# Fitting an antibody to a STAS domain protein

A surface that mixes charged side chains, exposed backbone and hydrophobic patches poses an awkward chemical problem. A binder has to cover the greasy parts while compensating every polar group it takes away from water. The site here, formed by helices and loops of a STAS domain-containing protein from Sphingomonadales, is such a surface, and the binder is an antibody Fv.

Target sequence: MPTITLPPRCDRAAAEALLPEMVAGLGSGALHINARDCTQIGQAMLQLLVSARRTGDGAVIDPSDHLLETARQLGLEAELFDGVAA

Starting antibody: VH: EVQLVQSGAEVKKPGASVKVSCKASGYTFTKQWMHWVRQAPGQGLEWIGGIYPRSGETKYRQKFQGRVTMTADTSTSTVYMELSSLRSEDTAVYYCARENVLLSDDLFFFAIDVWGQGTLVTVSS VL: DVQVTQSPSSLSASVGDRVTITCRSSQSLDDGSVFNSLSWYLHKPGKAPQLLIYEASNRASGVPDRFSGSGSGTDFTLTISSLQPEDFATYYCMQNRYYPYTFGQGTKVEIK

Predicted complex (target, then binder):
């Protein structure tokens, strides 16, 4: 299963550009999403990540500090990451 | 409507401690950092530190490390700041302030956007 | 610690004047990303500070459009395009890119 790597700026355009790759990876086990370089995150990309977690075999997301803090303050930790109490 | 309501003014002697409360309403208390900022007479604003109420994680400005303790009570949506070993230069108005996640052009940003009314702490002989 | 330095420390202006306040950070607030964590606040005696601008240029909700922010990296500007009577206050910049968060020294805007 190839790793999908998020760019530093995860805005709407980045989400639109990565969607075909994420769709192509469906059905081949959990998606592996490397978000360690993400320094900005937007609403469209977060929705895409939540969808990847809920679709097919799910996804494993390796976060940046920025993604973690944003998820924490939006209440999306359990949606995006394993081992987080709701 | 988001509100931060602080406890009343305090008068303390040098060497004492003070504990200021900040009760939050109108938002999800546990998911937003709460910061403390003070202003001494004739001076500017000075960040003291912050707390993430859900985990109790704190960040303190180094000059206050060892004298300041911030705690949160999630059952009452209240943050506390305790400052010990008070000196006259600790006389100030102390504010609590919420850091929010704001959306602009599809990106999320952090900003301190709502402040409490302030609590005057006077340290005098 | 990242220091932010405002200028001027005070100014006198008349209603209708264009007012410009600058803030300089000792360290770039744009560390390889496109965002700048620099905010502007209005503070009147006896009142809580009020957020005007966040992320250098974004106007906070309910803030009149005469307030604008600009700049990047180390140099930032708050502009009041047409000063109103309610704008006489002390203005602070603050950086929230790096802990500890730090404020500028303040700029007092007084009526001429």
């Amino acid at each position: 299963m190839p790793t999908i790597t998020l760019p530093p700026r995860c805005d709407r355009a980045a989400a639109e550009a990565l969607l075909p790759e994420m769709v192509a990876g469906l059905g081949s086990g959990a998606l592996h999403i490397n978000a360690r370089d993400c320094t900005q995150i937007g609403q469209a990309m977060l929705q895409l990540l939540v969808s990847a977690r809920r679709t097919g075999d799910g996804a494993v997301i390796d976060p940046s500090d920025h993604l973690l803090e944003t998820a924490r303050q939006l209440g999306l930790e359990a949606e995006l990451f394993d081992g987080v109490a709701a | 409507e988001v509100q931060l309501v602080q406890s009343g003014a305090e008068v303390k002697k040098p060497g004492a401690s003070v504990k200021v409360s900040c009760k939050a309403s109108g938002y999800t208390f546990t998911k937003q950092w709460m910061h403390w900022v003070r202003q001494a007479p004739g001076q500017g604003l000075e960040w003291i530190g912050g707390i993430y109420p859900r985990s109790g994680e704190t960040k303190y400005r180094q000059k206050f490390q060892g004298r300041v303790t911030m705690t949160a009570d999630t059952s009452t949506s209240t943050v506390y700041m305790e400052l010990s070993s008070l000196r006259s230069e600790d006389t100030a108005v102390y504010y609590c302030a919420r850091e929010n996640v704001l959306l602009s052009d599809d990106l999320f940003f952090f900003a301190i956007d709502v402040w409490g009314q302030g609590t005057l702490v006077t340290v005098s002989s | 610690d990242v220091q932010v330095t405002q200028s001027p420390s005070s100014l006198s202006a008349s209603v209708g004047d264009r007012v410009t306040i600058t803030c300089r950070s000792s360290q770039s607030l744009d560390d390889g990303s496109v965002f700048n964590s620099l905010s502007w606040y209005l503070h009147k005696p006896g009142k809580a500070p009020q957020l005007l601008i966040y992320e250098a240029s974004n106007r906070a909700s309910g803030v009149p459009d005469r307030f604008s922010g600009s700049g990047s990296g180390t140099d930032f500007t708050l502009t009041i395009s047409s000063l109103q009577p309610e704008d006489f206050a002390t203005y602070y910049c603050m950086q929230n890119r790096y802990y500890p968060y730090t404020f500028g020294q303040g700029t007092k805007v007084e009526i001429k």

All structures and binding effects below are computed estimates, which only experiments could confirm. Antibody residues carry H: or L: for the heavy or light chain, and target residues have no prefix. Numbering runs sequentially along each chain, without a standard antibody scheme. Each design is made from, and compared with, the best so far, called the incumbent.

1. The first design combines H:Asn100Gln and H:Asp106Glu in CDR-H3. H:Asn100 grazes Gln73, while H:Asp106 hydrogen-bonds to the backbone of Arg12, Gln43 and Ala44. The pair is computed to be unfavorable, and the start remains the incumbent. No reliable bound structure emerges. Lengthening the aspartate could spoil its hydrogen-bond geometry, but the two substitutions cannot be judged separately.

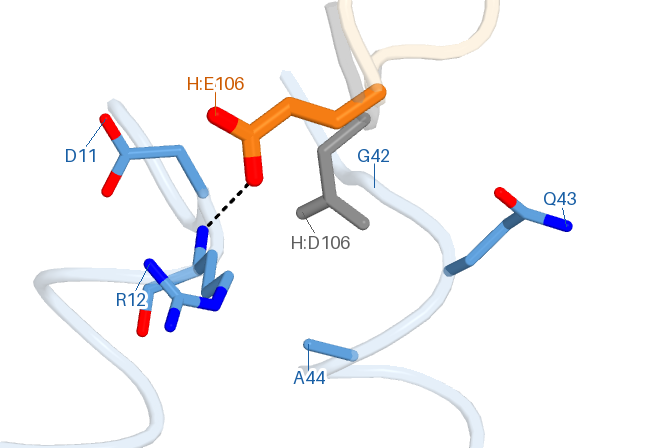
H:Asp106Glu beside Arg12, Gln43 and Ala44, with the old side chain in gray, the new one in orange and target residues in blue. These views use one predicted model apiece and draw its polar contacts as dashes; only those that persist from model to model count as bonds in the text.

2. H:Tyr52Asp replaces a CDR-H2 ring that rests against Arg72. This is computed to be strongly favorable, and the design becomes the incumbent. The aspartate forms a salt bridge with Arg72, and backbone hydrogen bonds now link H:Thr30 and H:Lys31 to the same arginine. Charge pairing and a closer CDR-H1 probably outweigh the losses, which include the hydrogen bond from H:Trp33 to Glu69.

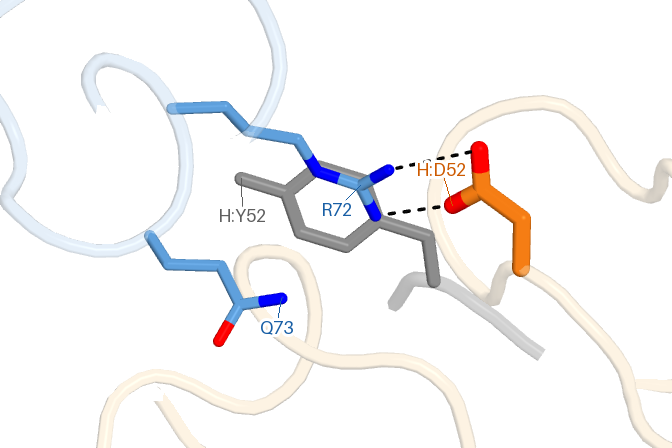
H:Tyr52Asp with the target's Arg72 and Gln73.

3. H:Asp52Pro exchanges that salt-bridging aspartate for proline. The computed effect is strongly unfavorable, so aspartate stays. The complex cannot be modelled with confidence, but proline has no charge to offer Arg72 and may also distort the loop.

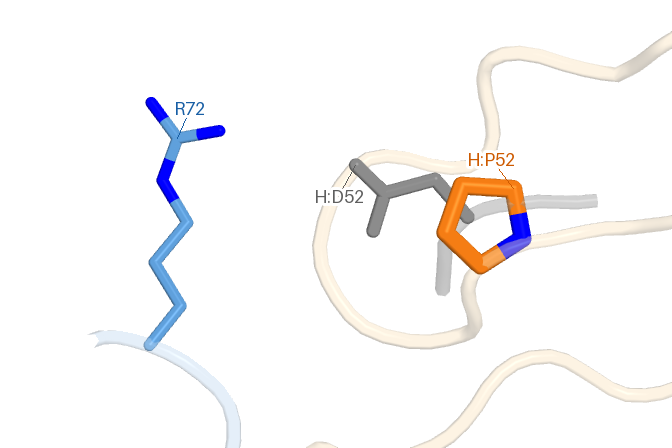
H:Asp52Pro next to the target's Arg72.

4. In the light chain, L:Phe35Thr comes with L:Tyr101Phe. L:Phe35 in CDR-L1 lies against Arg9 and Gln40, whereas L:Tyr101 in CDR-L3 has no consistent target contact. Together they are computed to be favorable, and both are carried forward. The threonine only brushes Gln40, L:Phe101 makes no lasting contact either, and H:Glu99 now sits near the like-charged Glu69. These contacts do not explain the gain, and neither substitution can claim it alone.

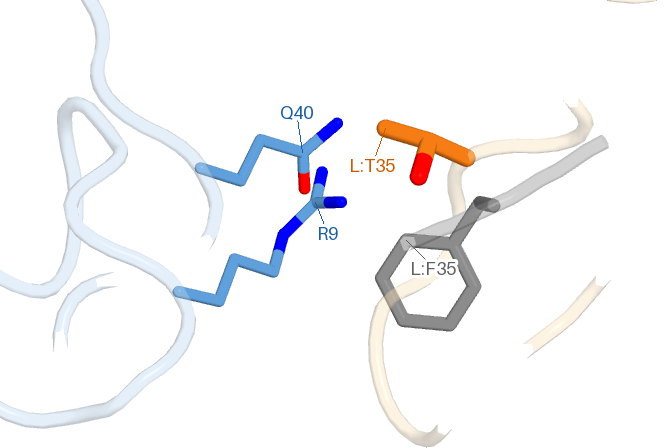
L:Phe35Thr with the target's Arg9 and Gln40.

5. H:Asn100Leu puts a hydrocarbon in place of the CDR-H3 amide that grazes Gln73. It is computed to be unfavorable and is dropped. Leucine makes the same faint contact, so the cause is unclear. Asparagine may help to hold the loop's shape.

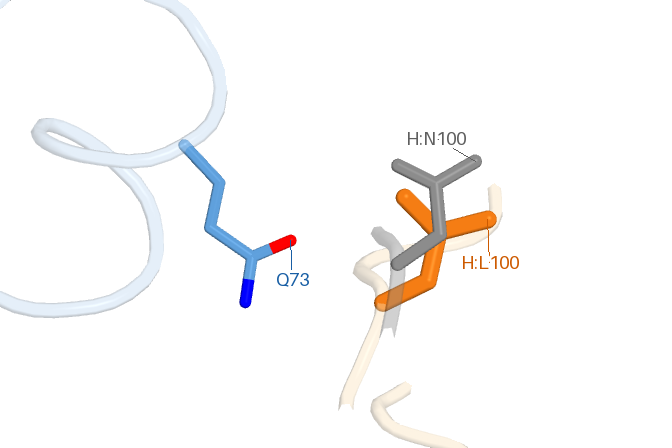
H:Asn100Leu near the target's Gln73.

6. H:Gln32His alters a CDR-H1 residue that sits against Gln73. With a favorable computed effect, this design takes over as the incumbent. Histidine keeps the Gln73 contact, and neighboring H:Lys31 now packs against Arg72. The stiffer ring may seat the loop more snugly on the target's helix.

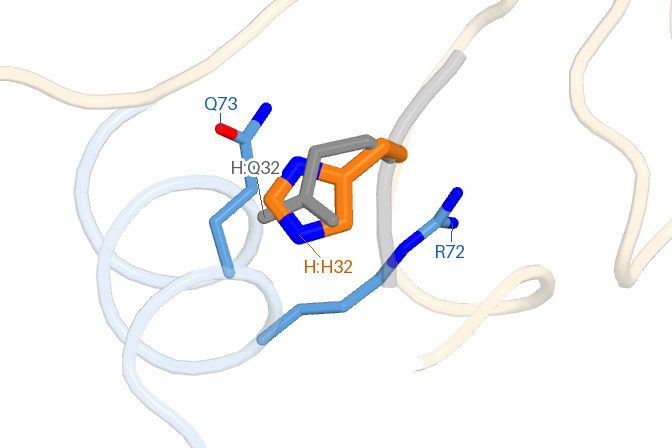
H:Gln32His alongside Arg72 and Gln73 of the target.

7. H:Val101Ala trims a CDR-H3 residue that packs against Gln73 and Leu74 and makes a backbone hydrogen bond to Gln73. The trim is computed to be unfavorable, and valine stays. Alanine retains the Gln73 interactions but no longer reaches Leu74, and the backbone hydrogen bond between H:Lys31 and Arg72 disappears. Lost hydrophobic contact is a likely cost.

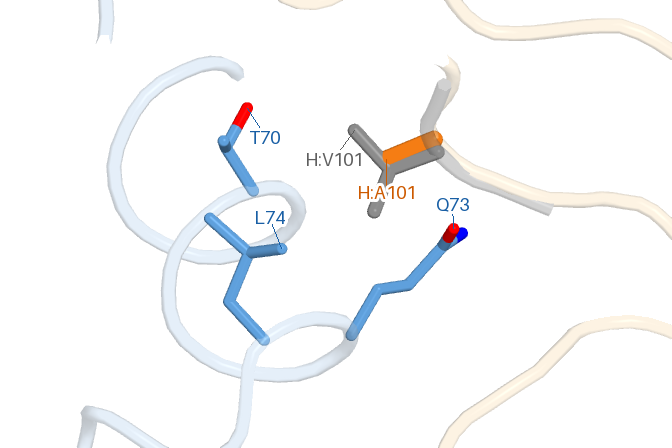
H:Val101Ala with the target's Thr70, Gln73 and Leu74.

8. H:Phe110Thr replaces a CDR-H3 ring lying across His66, Glu69, Thr70 and Gln73. The incumbent holds, as the change is computed to be unfavorable. Threonine finds no stable contact with the target, and H:Glu99 loses its hydrogen bond to Gln73. The smaller side chain is probably too short to reach this helical face.

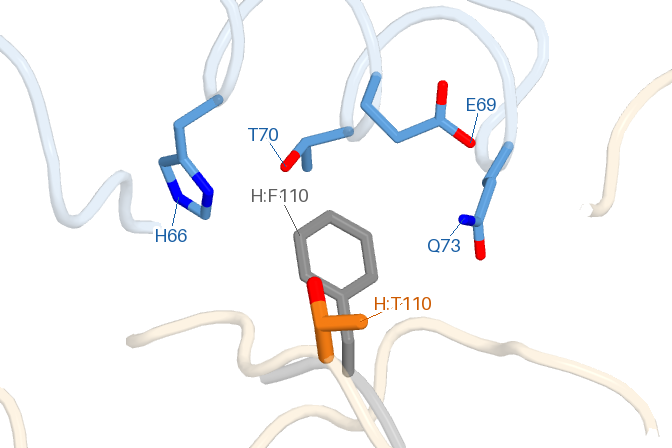
H:Phe110Thr with the target's His66, Glu69, Thr70 and Gln73.

9. H:Trp33Arg adds a positive charge to CDR-H1, where tryptophan lightly touches Glu69 and Arg72. The substitution is computed to be roughly neutral and is not kept. Arginine forms a salt bridge with Glu69 but also approaches the positive Arg72, while H:Lys31 gains contact with Gly75 and loses its backbone hydrogen bond to Arg72. The gains and penalties plausibly cancel.

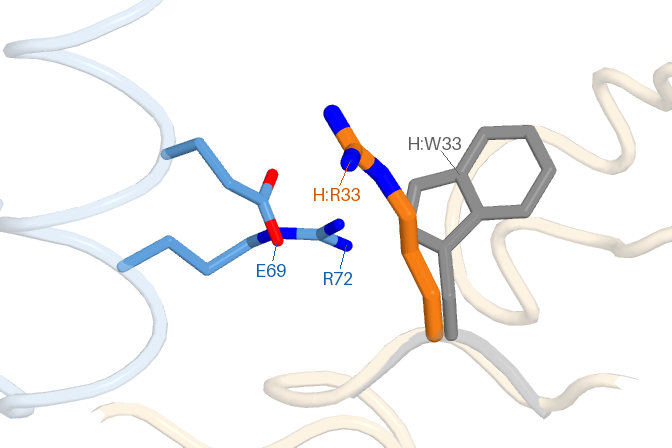
H:Trp33Arg near Glu69 and Arg72 of the target.

10. H:Glu99Ser and H:Leu107Phe arrive together in CDR-H3. The glutamate hydrogen-bonds to Gln73 while lying close to Glu69, and the leucine rests on Asp11 and Gln40. Computed to be strongly unfavorable, the pair is discarded. Serine only skims Gln73. Phenylalanine spreads onto Arg9, Ile41 and Gly42 as well, but H:Asp106 loses its bond to the Arg12 backbone and its Gly42 contact. Broader packing may not repay the lost hydrogen bonds, though either substitution could be responsible.

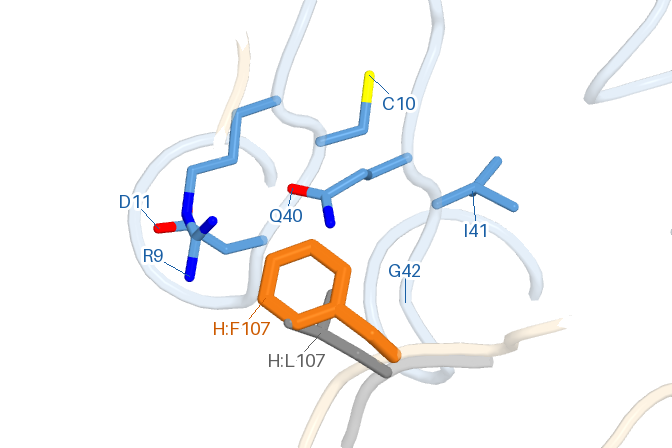
H:Leu107Phe among the target's Arg9, Asp11, Gln40, Ile41 and Gly42.

11. This design couples H:Trp33Ile with the reversion L:Thr35Phe. In the incumbent, the tryptophan brushes Glu69 and Arg72, and the threonine hydrogen-bonds to Gln40. The computed result is unfavorable, so neither is adopted. Isoleucine just reaches Glu69, while phenylalanine packs against Thr39 and Gln40 without the hydrogen bond. That fits a preference for threonine here, but neither design that varies this position isolates it.

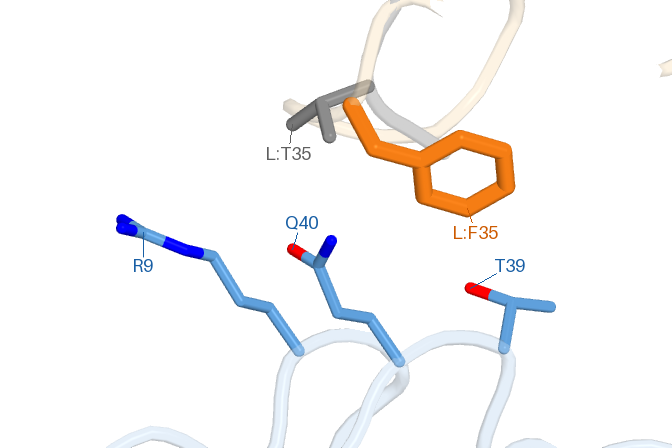
L:Thr35Phe with the target's Arg9, Thr39 and Gln40.

12. H:Arg54Lys swaps one positive side chain for another in CDR-H2. The arginine pairs with Glu77 and lies against Arg72 despite their shared charge. The swap is computed to be unfavorable, leaving arginine in place. Lysine keeps the salt bridge but leaves Arg72, which suggests that this packing is worth more than the repulsion costs. Flat guanidinium groups can stack in a way that lysine's amine cannot.

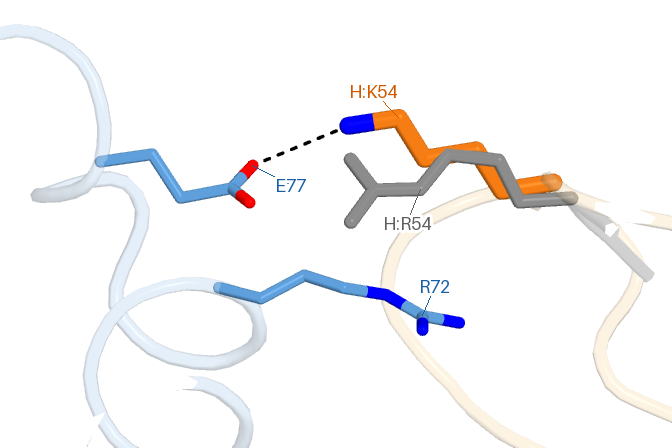
H:Arg54Lys beside the target's Arg72 and Glu77.

13. H:Asp106Gln changes the CDR-H3 aspartate that hydrogen-bonds to the backbone of Arg12, Gln43 and Ala44 and packs against Arg12 and Gly42. Glutamine is computed to be unfavorable and is set aside. Only the backbone-to-backbone bond with Gln43 survives at this position, and H:Lys31 loses its hydrogen bond to Arg72. A short carboxylate probably suits these backbone groups, in keeping with the first design.

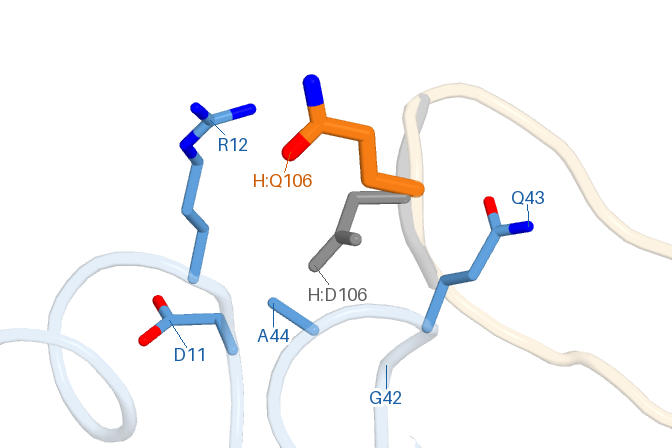
H:Asp106Gln with the target's Arg12, Gly42, Gln43 and Ala44.

14. H:Val101Tyr places an aromatic ring where valine meets Gln73 and Leu74. Its effect is computed to be strongly unfavorable, and the incumbent is unchanged. The bound arrangement is too uncertain to read contacts from. Taken with the alanine result, this suggests a space that valine fills and tyrosine overfills.

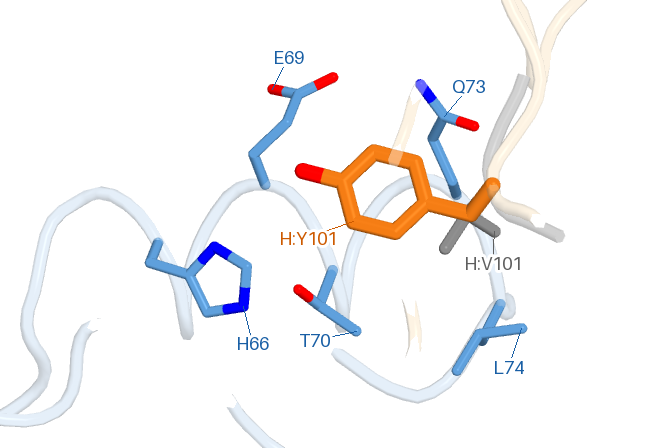
H:Val101Tyr with His66, Glu69, Thr70, Gln73 and Leu74 of the target.

15. H:Lys31Pro replaces a CDR-H1 residue that engages Arg72 through packing and a backbone hydrogen bond. Proline is computed to be unfavorable, so lysine remains. The new residue preserves those interactions and adds contact with Gln73, but H:Glu99 loses its hydrogen bond to that glutamine. This indirect loss may account for the result.

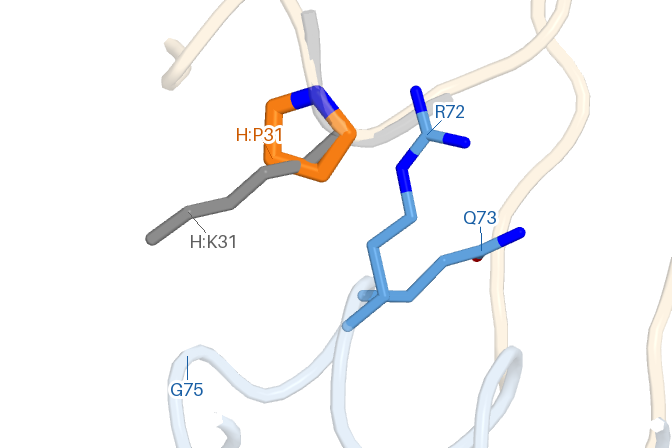
H:Lys31Pro near the target's Arg72, Gln73 and Gly75.

The best of the series is design 6, which carries H:Gln32His, H:Tyr52Asp, L:Phe35Thr and L:Tyr101Phe. It is computed to be far more favorable than the start, and its interface is predicted with confidence.

Final antibody: VH: EVQLVQSGAEVKKPGASVKVSCKASGYTFTKHWMHWVRQAPGQGLEWIGGIDPRSGETKYRQKFQGRVTMTADTSTSTVYMELSSLRSEDTAVYYCARENVLLSDDLFFFAIDVWGQGTLVTVSS VL: DVQVTQSPSSLSASVGDRVTITCRSSQSLDDGSVTNSLSWYLHKPGKAPQLLIYEASNRASGVPDRFSGSGSGTDFTLTISSLQPEDFATYYCMQNRYYPFTFGQGTKVEIK

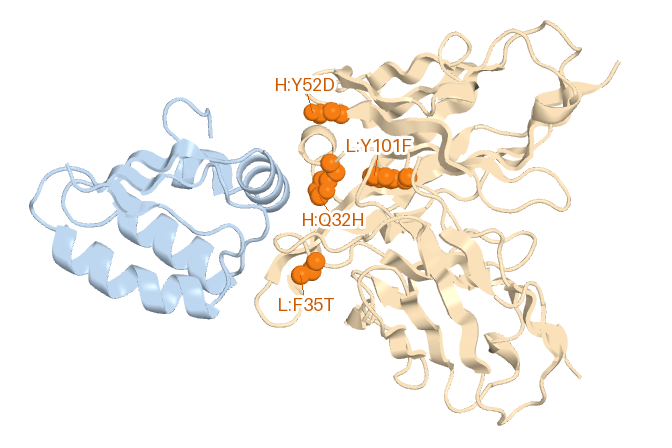
The whole final complex, with the target in pale blue, the antibody in pale orange and side chains that differ from the start as orange spheres.

Around Arg72, the predictions favor a short acidic partner, H:Asp52, which gives the largest computed gain. They also favor H:Arg54 spanning Arg72 and Glu77, with H:Lys31 and H:His32 lying along Arg72 and Gln73.

In CDR-H3, the modelled interface depends on size and fit. It favors H:Asp106 against the target's backbone, a medium hydrophobic H:Val101 at Leu74, an aromatic H:Phe110 across the helix, and H:Asn100 despite its slight contact. H:Phe108 also reaches Leu46, Thr70 and Leu74, although no design varies it. Support for H:Glu99, H:Leu107 and a small polar L:Thr35 comes only from paired substitutions.

The predictions argue against proline in place of H:Lys31 or H:Asp52, against shrinking or greatly enlarging H:Val101, and against a longer side chain at H:Asp106. They show no benefit from a salt bridge that brings positive charge near Arg72, or from extra packing that comes at the expense of the CDR-H3 hydrogen bonds.